# Shaping a minibinder against a Marinobacter DUF4377 protein

A tryptophan in a loop near the C-terminus marks one edge of this site on a DUF4377 domain-containing protein from Marinobacter. Beside it lie acidic side chains and a stretch of β-strands, and the protein's N-terminal helix offers a second surface, rich in aromatics. The binder is a helical miniprotein of 93 residues. Every structure and binding outcome here comes from prediction rather than experiment.

Target sequence: MDDDFKRDFMKAYSFFLSLFIMLPLAGCNDGSSSESSSADPVDGGNHIVWEVDNHKSVVGEAFFDTLRLRVREPGASDWKVGYHISNFDYEWGYNYTVKVKTVKVDPSLADAPSVDYHLVEVLDKQRAQEGVYFNIEVGEPQWLVKTDVEQVYEVYGEKFSCELAMCEAIDSLMQQELSVDLMFTHSTDSSVPLIAKQINCSAPWETFGEECFAE

Starting binder: MLTVKEERERRREFRRNRYIAKKKLIEDARYVRANGTPEEREKIIRLVFFAAGKLGFSIEELKEEIFNKPPSSNEEVTLKDLDELEEFIKSIR

Predicted complex (target, then binder):
């Protein structure tokens, strides 16, 4: 009984591994990495004015979390997320008003979304006020990384600094491989745009949602 | 397109359901390993690999959890229970 289960499991595992070997490359650009110019745009024509917030938010993609812009229509009360704007040199710490155009995406290249957004013009760019705080949830520990520069880390590839006591607390969480909800503010150093100010909550990745965000 | 609040809630619900699925999968696999029929064995093994692909679990971690501990409950796991688990896993987004 137990031996039969183990044998069947190991047969399935061997089959799984051989499928993995036989699928090394489908032009795999599974592509948390390159957003430099992946879609071939088709000019769809409508121009939209958006406000873009001075920080990004975490969104869940099909296979991983990532940081995306926060946008809203002028005068709206709620920010919306999940947008990428092509040709936009976004800088943390600035409030923007931008004009974008929609470009239809060739259906053969993508499942969804069917539309890309391209920057037409930056209408306004103003430095955010001091005292802006925002949270970044690191649900998967691999997205919090220590750099080779003292007191400098990365969160979803974005550089941040911390005071020594905060950095030591972060090191402890990373050593335990915990998920963490961190509060940041903006730096005056464009090469390290974020400063970690507070650990709001930490927990194992399996229970992070329940321990830190139960309602 | 979602608001910040809606996206946060969706992401957190996904993590919660993923965790529940992992726990149920391991516990049902432990029971079937100890007590299951050939049909139940085939089903749960297929579910383990399906869930790993869909939800991003480590097969090596699942293997260790399944083989290194007895079931924590003697509550019977049937093919109907495994079908329900499969439908739950398929529903997670």
């Amino acid at each position: 009984m137990d031996d039969d289960f183990k044998r069947d499991f190991m047969k399935a595992y061997s089959f799984f591994l051989s499928l993995f070997i036989m699928l090394p490359l489908a032009g795999c650009n599974d592509g948390s990495s390159s957003e430099s110019s992946s879609a071939d745009p088709v000019d769809g024509g409508n121009h939209i004015v958006w406000e873009v917030d001075n920080h990004k938010s975490v969104v869940g993609e099909a296979f991983f979390d990532t940081l995306r812009l926060r946008v809203r229509e002028p005068g709206a009360s709620d920010w919306k997320v999940g947008y990428h704007i092509s040709n936009f040199d976004y800088e943390w710490g600035y409030n923007y008003t931008v004009k974008v155009k929609t470009v239809k995406v060739d259906p053969s290249l993508a499942d969804a979304p069917s539309v890309d957004y391209h920057l037409v013009e930056v209408l306004d760019k103003q430095r955010a006020q001091e005292g802006v705080y925002f949270n970044i949830e690191v649900g998967e520990p691999q997205w919090l990384v220590k750099t080779d520069v003292e007191q400098v880390y990365e969160v979803y590839g974005e550089k941040f600094s911390c005071e020594l006591a905060m950095c030591e607390a972060i090191d402890s969480l990373m050593q335990q491989e915990l998920s963490v909800d961190l509060m940041f503010t903006h730096s005056t150093d464009s090469s390290v745009p974020l400063i970690a100010k507070q650990i709001n909550c930490s927990a194992p990745w399996e229970t992070f949602g329940e321990e830190c965000f139960a309602e | 397109m979602l608001t910040v609040k809606e996206e946060r809630e969706r992401r957190r619900e996904f993590r919660r359901n993923r965790y529940i699925a992992k726990k149920k999968l391991i516990e049902d696999a432990r029971y079937v390993r100890a007590n299951g029929t050939p049909e139940e064995r085939e089903k749960i093994i297929r579910l383990v690999f399906f869930a790993a692909g869909k939800l991003g679990f480590s097969i090596e971690e699942l293997k260790e959890e399944i083989f290194n501990k007895p079931p924590s409950s003697n509550e019977e796991v049937t093919l109907k229970d495994l079908d329900e688990l499969e439908e739950f896993i398929k529903s997670i987004r």

At the outset, the binder's N-terminus and helix 1 run along the target's strands and C-terminal region, while helices 2 and 3 gather around its N-terminal helix. Each round makes substitutions in the running best and is compared with it.

## 1. R10K, R41K and K63M

Binder R10, in helix 1, only grazes target G60. R41, in helix 2, lies against target D4 and F5 and forms a salt bridge with D8, while K63, in helix 3, rests on target F9 and M10. Together, the substitutions are predicted to weaken binding, and they are dropped.

K10 finds no lasting partner, K41 keeps only F5, and M63 adds Y13 to its neighbors. The lost salt bridge may contribute, but this round cannot assign blame to any one change.

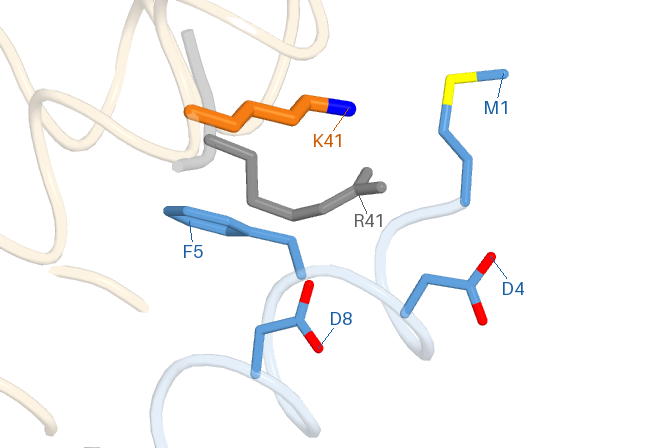
R41K with target M1, D4, F5 and D8, showing the old side chain in gray, the new one in orange and target residues in blue. Only one of the repeated predictions is pictured each time, with dashes for its possible hydrogen bonds; the text counts only contacts that most of the models share.

## 2. V4A, R18Y and F49M

In helix 1, binder V4 sits against target R70, W79 and V81, with a backbone hydrogen bond to W79, and R18 leans on target W205. F49, in helix 2, covers target F9, A12, Y13 and F16. Predicted affinity decreases, so the starting design stays.

A4 makes only glancing contacts, Y18 lets go of W205, and M49 reaches the same residues as the phenylalanine. Binder R15 and R33 also lose salt bridges, to target E137 and D2. The cost could come from any of the substitutions.

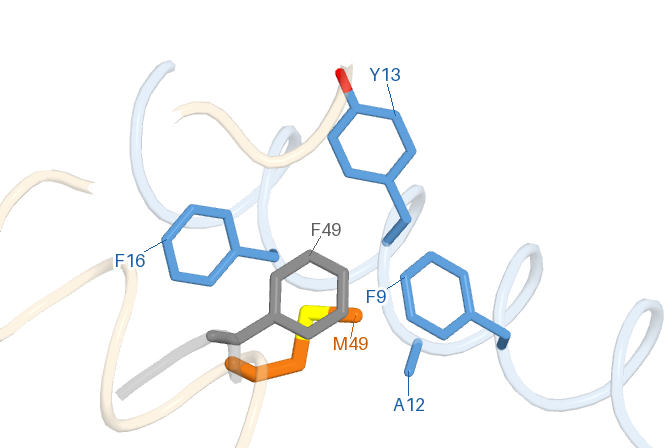
F49M beside target F9, A12, Y13 and F16.

## 3. I45K

Binder I45, in helix 2, fits against F5, D8 and F9 on the target's N-terminal helix. Lysine here is strongly disfavored by the calculation and is discarded.

No reliable bound arrangement emerges, so there are no new contacts to read. Although D8 offers an opposite charge, an ammonium group probably pays too much in desolvation beside the phenylalanine rings.

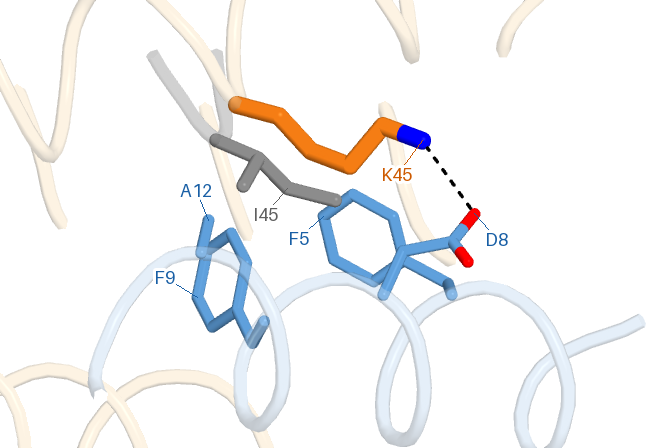
I45K with target F5, D8, F9 and A12.

## 4. M1L

The binder's first residue, in a loop, lies over target G82 and Y83. With leucine, predicted affinity is essentially unchanged, and methionine stays.

L1 keeps Y83 and trades G82 for K80. A chain end can presumably adjust to either hydrophobic shape.

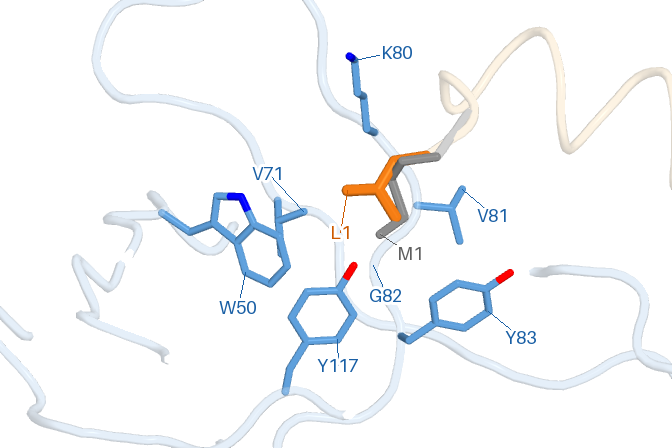
M1L among target residues including K80, V81, G82 and Y83.

## 5. F49Y

This substitution adds a hydroxyl to the binder ring that spans target F9, A12, Y13 and F16. It is expected to reduce affinity sharply and is not kept.

The complex can no longer be modelled with confidence. My inference is that this nonpolar patch has neither room nor a good hydrogen-bonding partner for the extra oxygen.

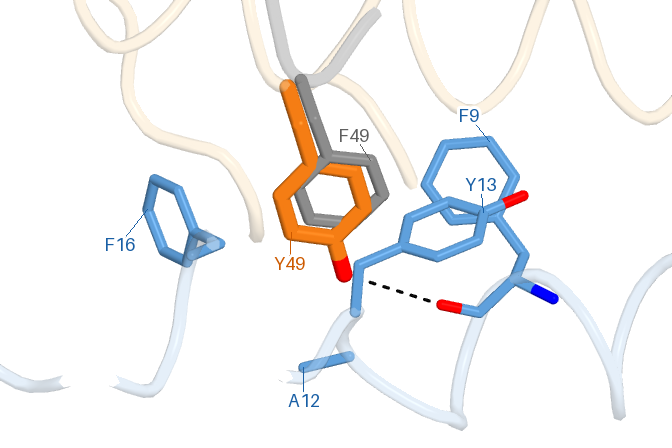
F49Y with target F9, A12, Y13 and F16.

## 6. V4P

Binder V4 touches target R70, W79 and V81 and hydrogen-bonds to the W79 backbone. The predicted effect of proline is about neutral, leaving valine in place.

P4 retains only V81 and, having no amide hydrogen, cannot donate a backbone bond. Proline often suits the start of a helix, which may offset the loss. Evidently the W79 contact can be given up, so its loss alone is a poor explanation for round 2.

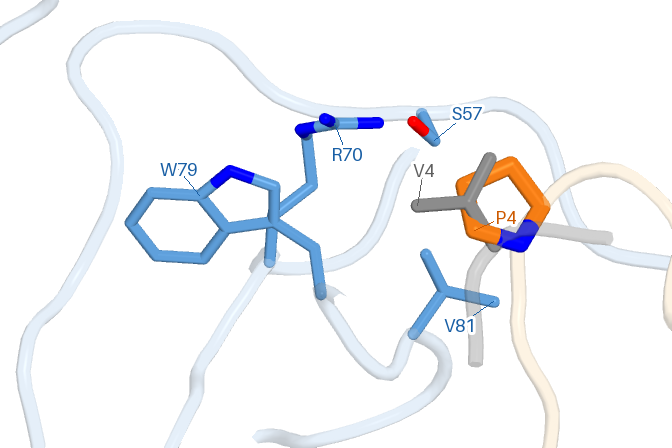
V4P with target S57, R70, W79 and V81.

## 7. R12K, R15Y and R41K

In helix 1, binder R12 pairs with target E137 and touches F213, while R15 forms salt bridges with target D65 and E137 and lies against G139. R41 has its contacts with target D4, F5 and D8. The combination is predicted to strengthen binding and becomes the running best.

K12 settles against G209 and F213. Y15 hydrogen-bonds to D65 and nestles among G139, F208 and F213, and binder R8 and R11 also reach F213. Tyrosine plausibly suits this spot by offering a ring to the aromatics and a hydroxyl to the acid, though no substitution is tested alone. K41 again keeps only F5, so the D8 salt bridge is dispensable in this setting.

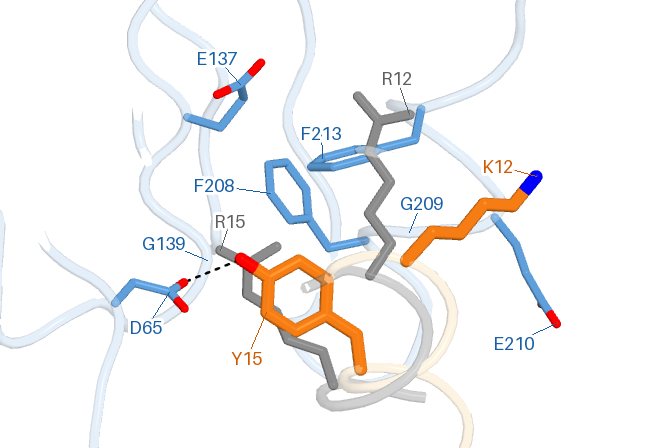
R15Y and R12K with target residues including D65, E137, G139, F208, G209 and F213.

## 8. K63P

Binder K63 lies in the first turn of helix 3, against target F9 and M10. Predicted affinity increases with proline, which is carried forward.

P63 touches M10 and Y13. Nearby, binder A52 gains target F16 and I59 gains L17, although R33 loses its salt bridge to D2. Methionine also reached Y13 in round 1, so that contact may not be the whole explanation. Proline may steady the start of the helix while removing a charge from a hydrophobic surface.

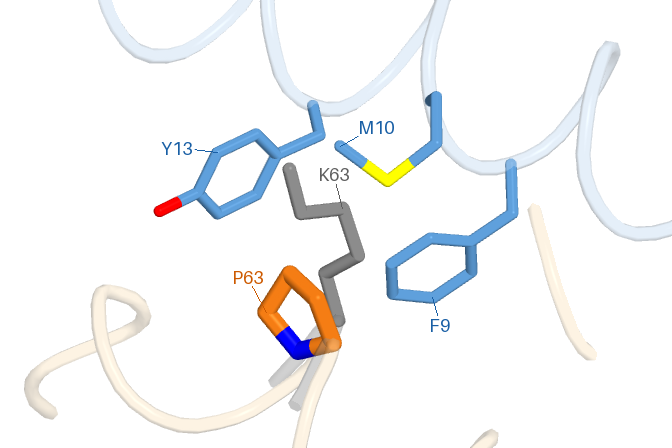
K63P with target F9, M10 and Y13.

## 9. L2Q, E7K and F67I

Binder L2 makes a backbone hydrogen bond with target V81. E7, in helix 1, lies against target V59 and V81 and bonds to the G60 backbone. F67, in helix 3, covers target F5, K6 and F9. The predicted effect is strongly negative, and the set is dropped.

The prediction yields no dependable complex. Reversing the charge at position 7 or removing the ring at 67 could each be costly, but neither can be separated from the other or from L2Q.

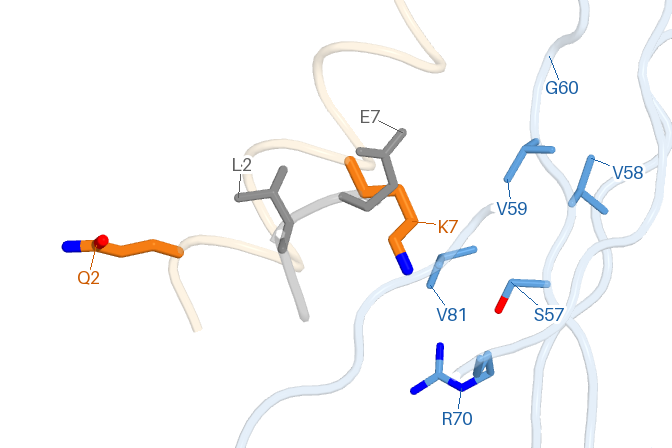
E7K and L2Q near target S57, V58, V59, G60, R70 and V81.

## 10. I45E

Binder I45, still against target F5, D8 and F9, now becomes an acid. This is predicted to weaken binding greatly, so isoleucine stays.

E45 just brushes F5, and binder I44 and A52 lose target F5 and F16. Repulsion from D8 may add to the penalty, but since lysine also fared badly, the simpler reading is that neither charge suits this hydrophobic spot.

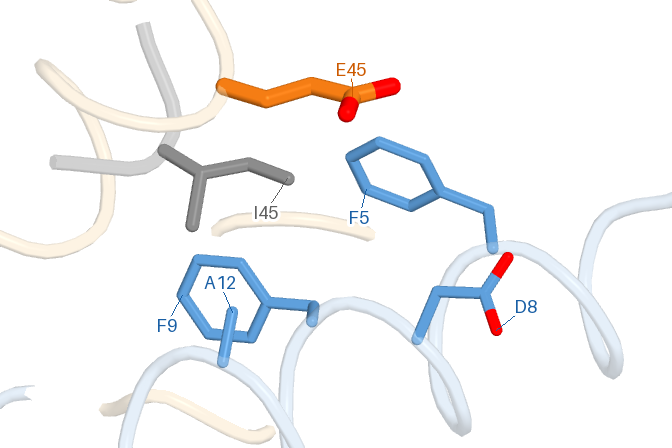
I45E with target F5, D8, F9 and A12.

## 11. R33V

In the running best, R33 of binder helix 1 touches only target F5. Valine is heavily disfavored by the calculation and is set aside.

V33 makes no persistent contact and the binder repositions, with K41 and I44 also leaving F5. New contacts elsewhere, including a salt bridge from binder R8 to target D181, do not compensate. Arginine's long side chain probably helps enclose F5, whereas valine is short and less comfortable in a helix.

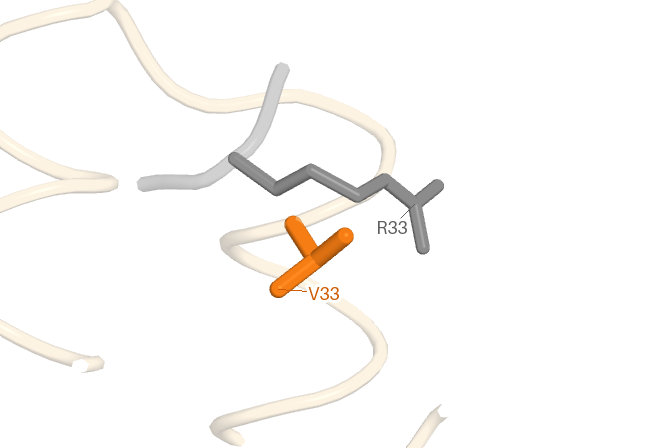
R33V, with the old binder overlaid on the new pose and no target residue near enough to draw.

## 12. A29S

Binder A29, in helix 1, is at the very edge of contact with target F5. Serine leaves predicted binding about where it was, and alanine is retained.

S29 is just as marginal a neighbor of F5, so its hydroxyl probably has little to gain or disturb.

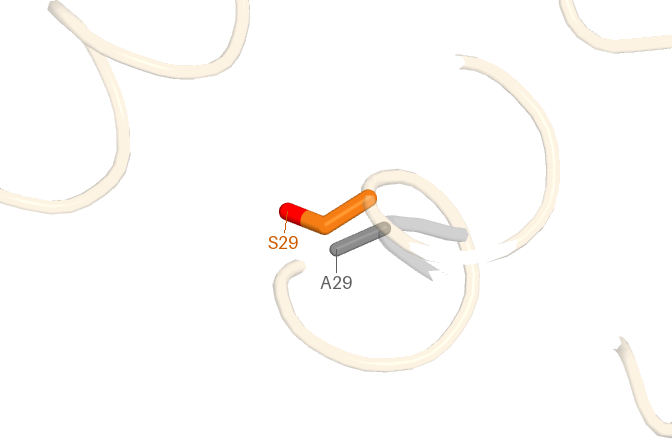
A29S, with no target residue close enough to be shown.

## 13. I45F

Here the binder isoleucine against target F5, D8 and F9 gives way to a larger hydrophobe. Predicted affinity decreases steeply, and the substitution is rejected.

F45 touches F9 and A12 but no longer F5 or D8, while binder A52 and I59 both lose target F16. The ring likely disturbs the fit along the helix. Taken with lysine and glutamate, this suggests that position 45 needs the right shape as well as nonpolar chemistry.

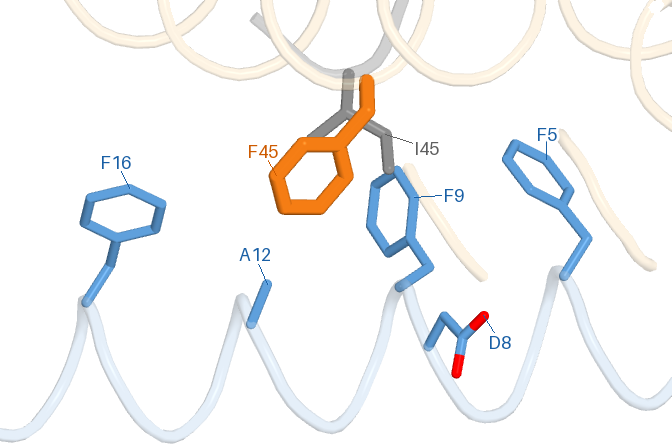
I45F with target F5, D8, F9, A12 and F16.

## 14. V4L, R8K and F49S

Binder V4 contacts target W79 and V81. R8, also in helix 1, pairs with target E137 and touches F213, and F49 covers target F9, A12, Y13 and F16. These substitutions are expected to reduce affinity substantially and are not adopted.

L4 keeps only V81, much as proline did without penalty, and K8 preserves arginine's contacts. S49 holds only F16. The lost aromatic coverage is the likeliest cause, though it is not isolated here.

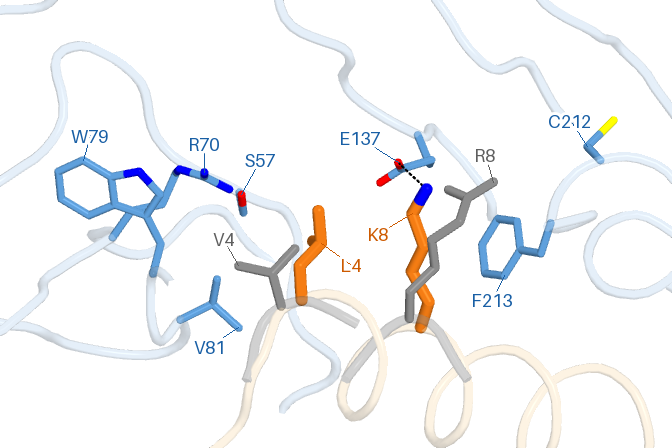
V4L and R8K with target residues including W79, V81, E137 and F213.

## 15. Y19M

Binder Y19, in helix 1, rests against target E206. Methionine is favored by the calculation, and this design becomes the running best.

M19 touches the same residue, so its own contacts do not explain the gain. Elsewhere, binder R18 bonds to the backbone of target G139, G56 makes a backbone hydrogen bond to W205, and R93 reaches F64. A slimmer, flexible side chain may let these neighboring surfaces settle together.

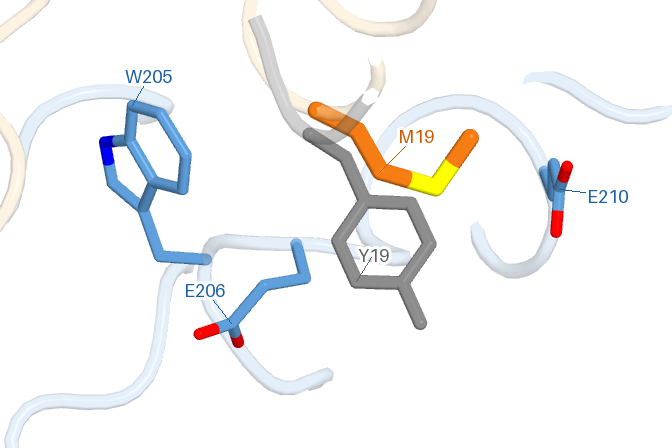
Y19M with target W205, E206 and E210.

## 16. M1I, V4M and E60V

Binder M1 lies on target G82 and Y83, V4 contacts and hydrogen-bonds to target W79, and the loop residue E60 sits near the like charge of target E177. The predicted effect is large and negative, so the running best stands.

None of the new residues holds a consistent contact, and the binder moves. Its T3 leaves target K80, E7 loses the G60 bond, and R8 parts from E137. Any relief of charge repulsion seems outweighed by a loosened N-terminus, but the individual contributions are unknown.

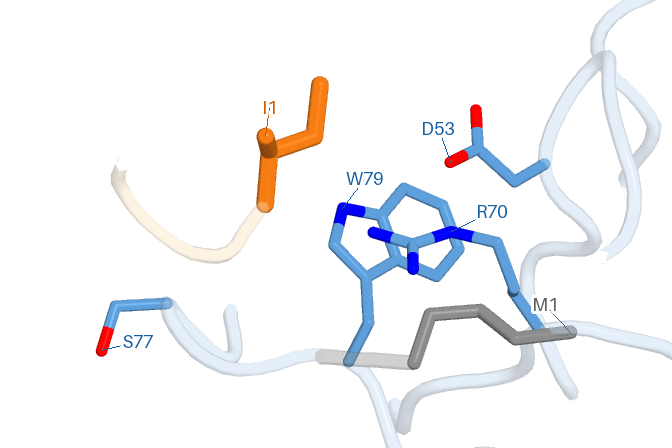
M1I, with the old binder overlaid on the new pose, near target D53, R70, S77 and W79.

## What the target wants

The best design overall comes from round 15 and carries R12K, R15Y, Y19M, R41K and K63P. Its predicted binding is far stronger than the starting design's, and its interface is modelled with confidence.

Final binder: MLTVKEERERRKEFYRNRMIAKKKLIEDARYVRANGTPEEKEKIIRLVFFAAGKLGFSIEELPEEIFNKPPSSNEEVTLKDLDELEEFIKSIR

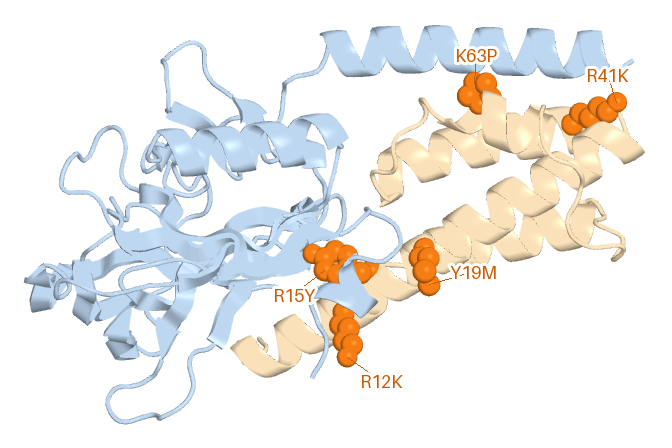
The final complex, with the target in pale blue, the binder in pale orange and side chains that differ from the start as orange spheres.

Along the target's N-terminal helix, the predictions favor a closely fitted nonpolar surface. That means isoleucine at binder position 45 against target F5 and F9, phenylalanine at 49 across F9, A12, Y13 and F16, the long R33 beside F5, and proline at 63 against M10 and Y13. Binder I59 and F67 complete the surface, although neither was varied alone.

Around target D65, E137 and the C-terminal aromatics, they favor mixed chemistry. Binder R8 and R11 pair with E137, K12 pairs with E215, Y15 joins D65 to F208 and F213, and R18 lies on W205, with methionine preferred to tyrosine at 19. The binder's N-terminus follows the target strands through backbone bonds and tolerates M1L or V4P individually.

The calculations argue against charge or an aromatic ring at 45, a hydroxyl at 49, valine at 33, and the combined changes that dislodge the binder's N-terminus. For this target, they appear to reward close fit around the aromatic residues more than the preservation of every salt bridge.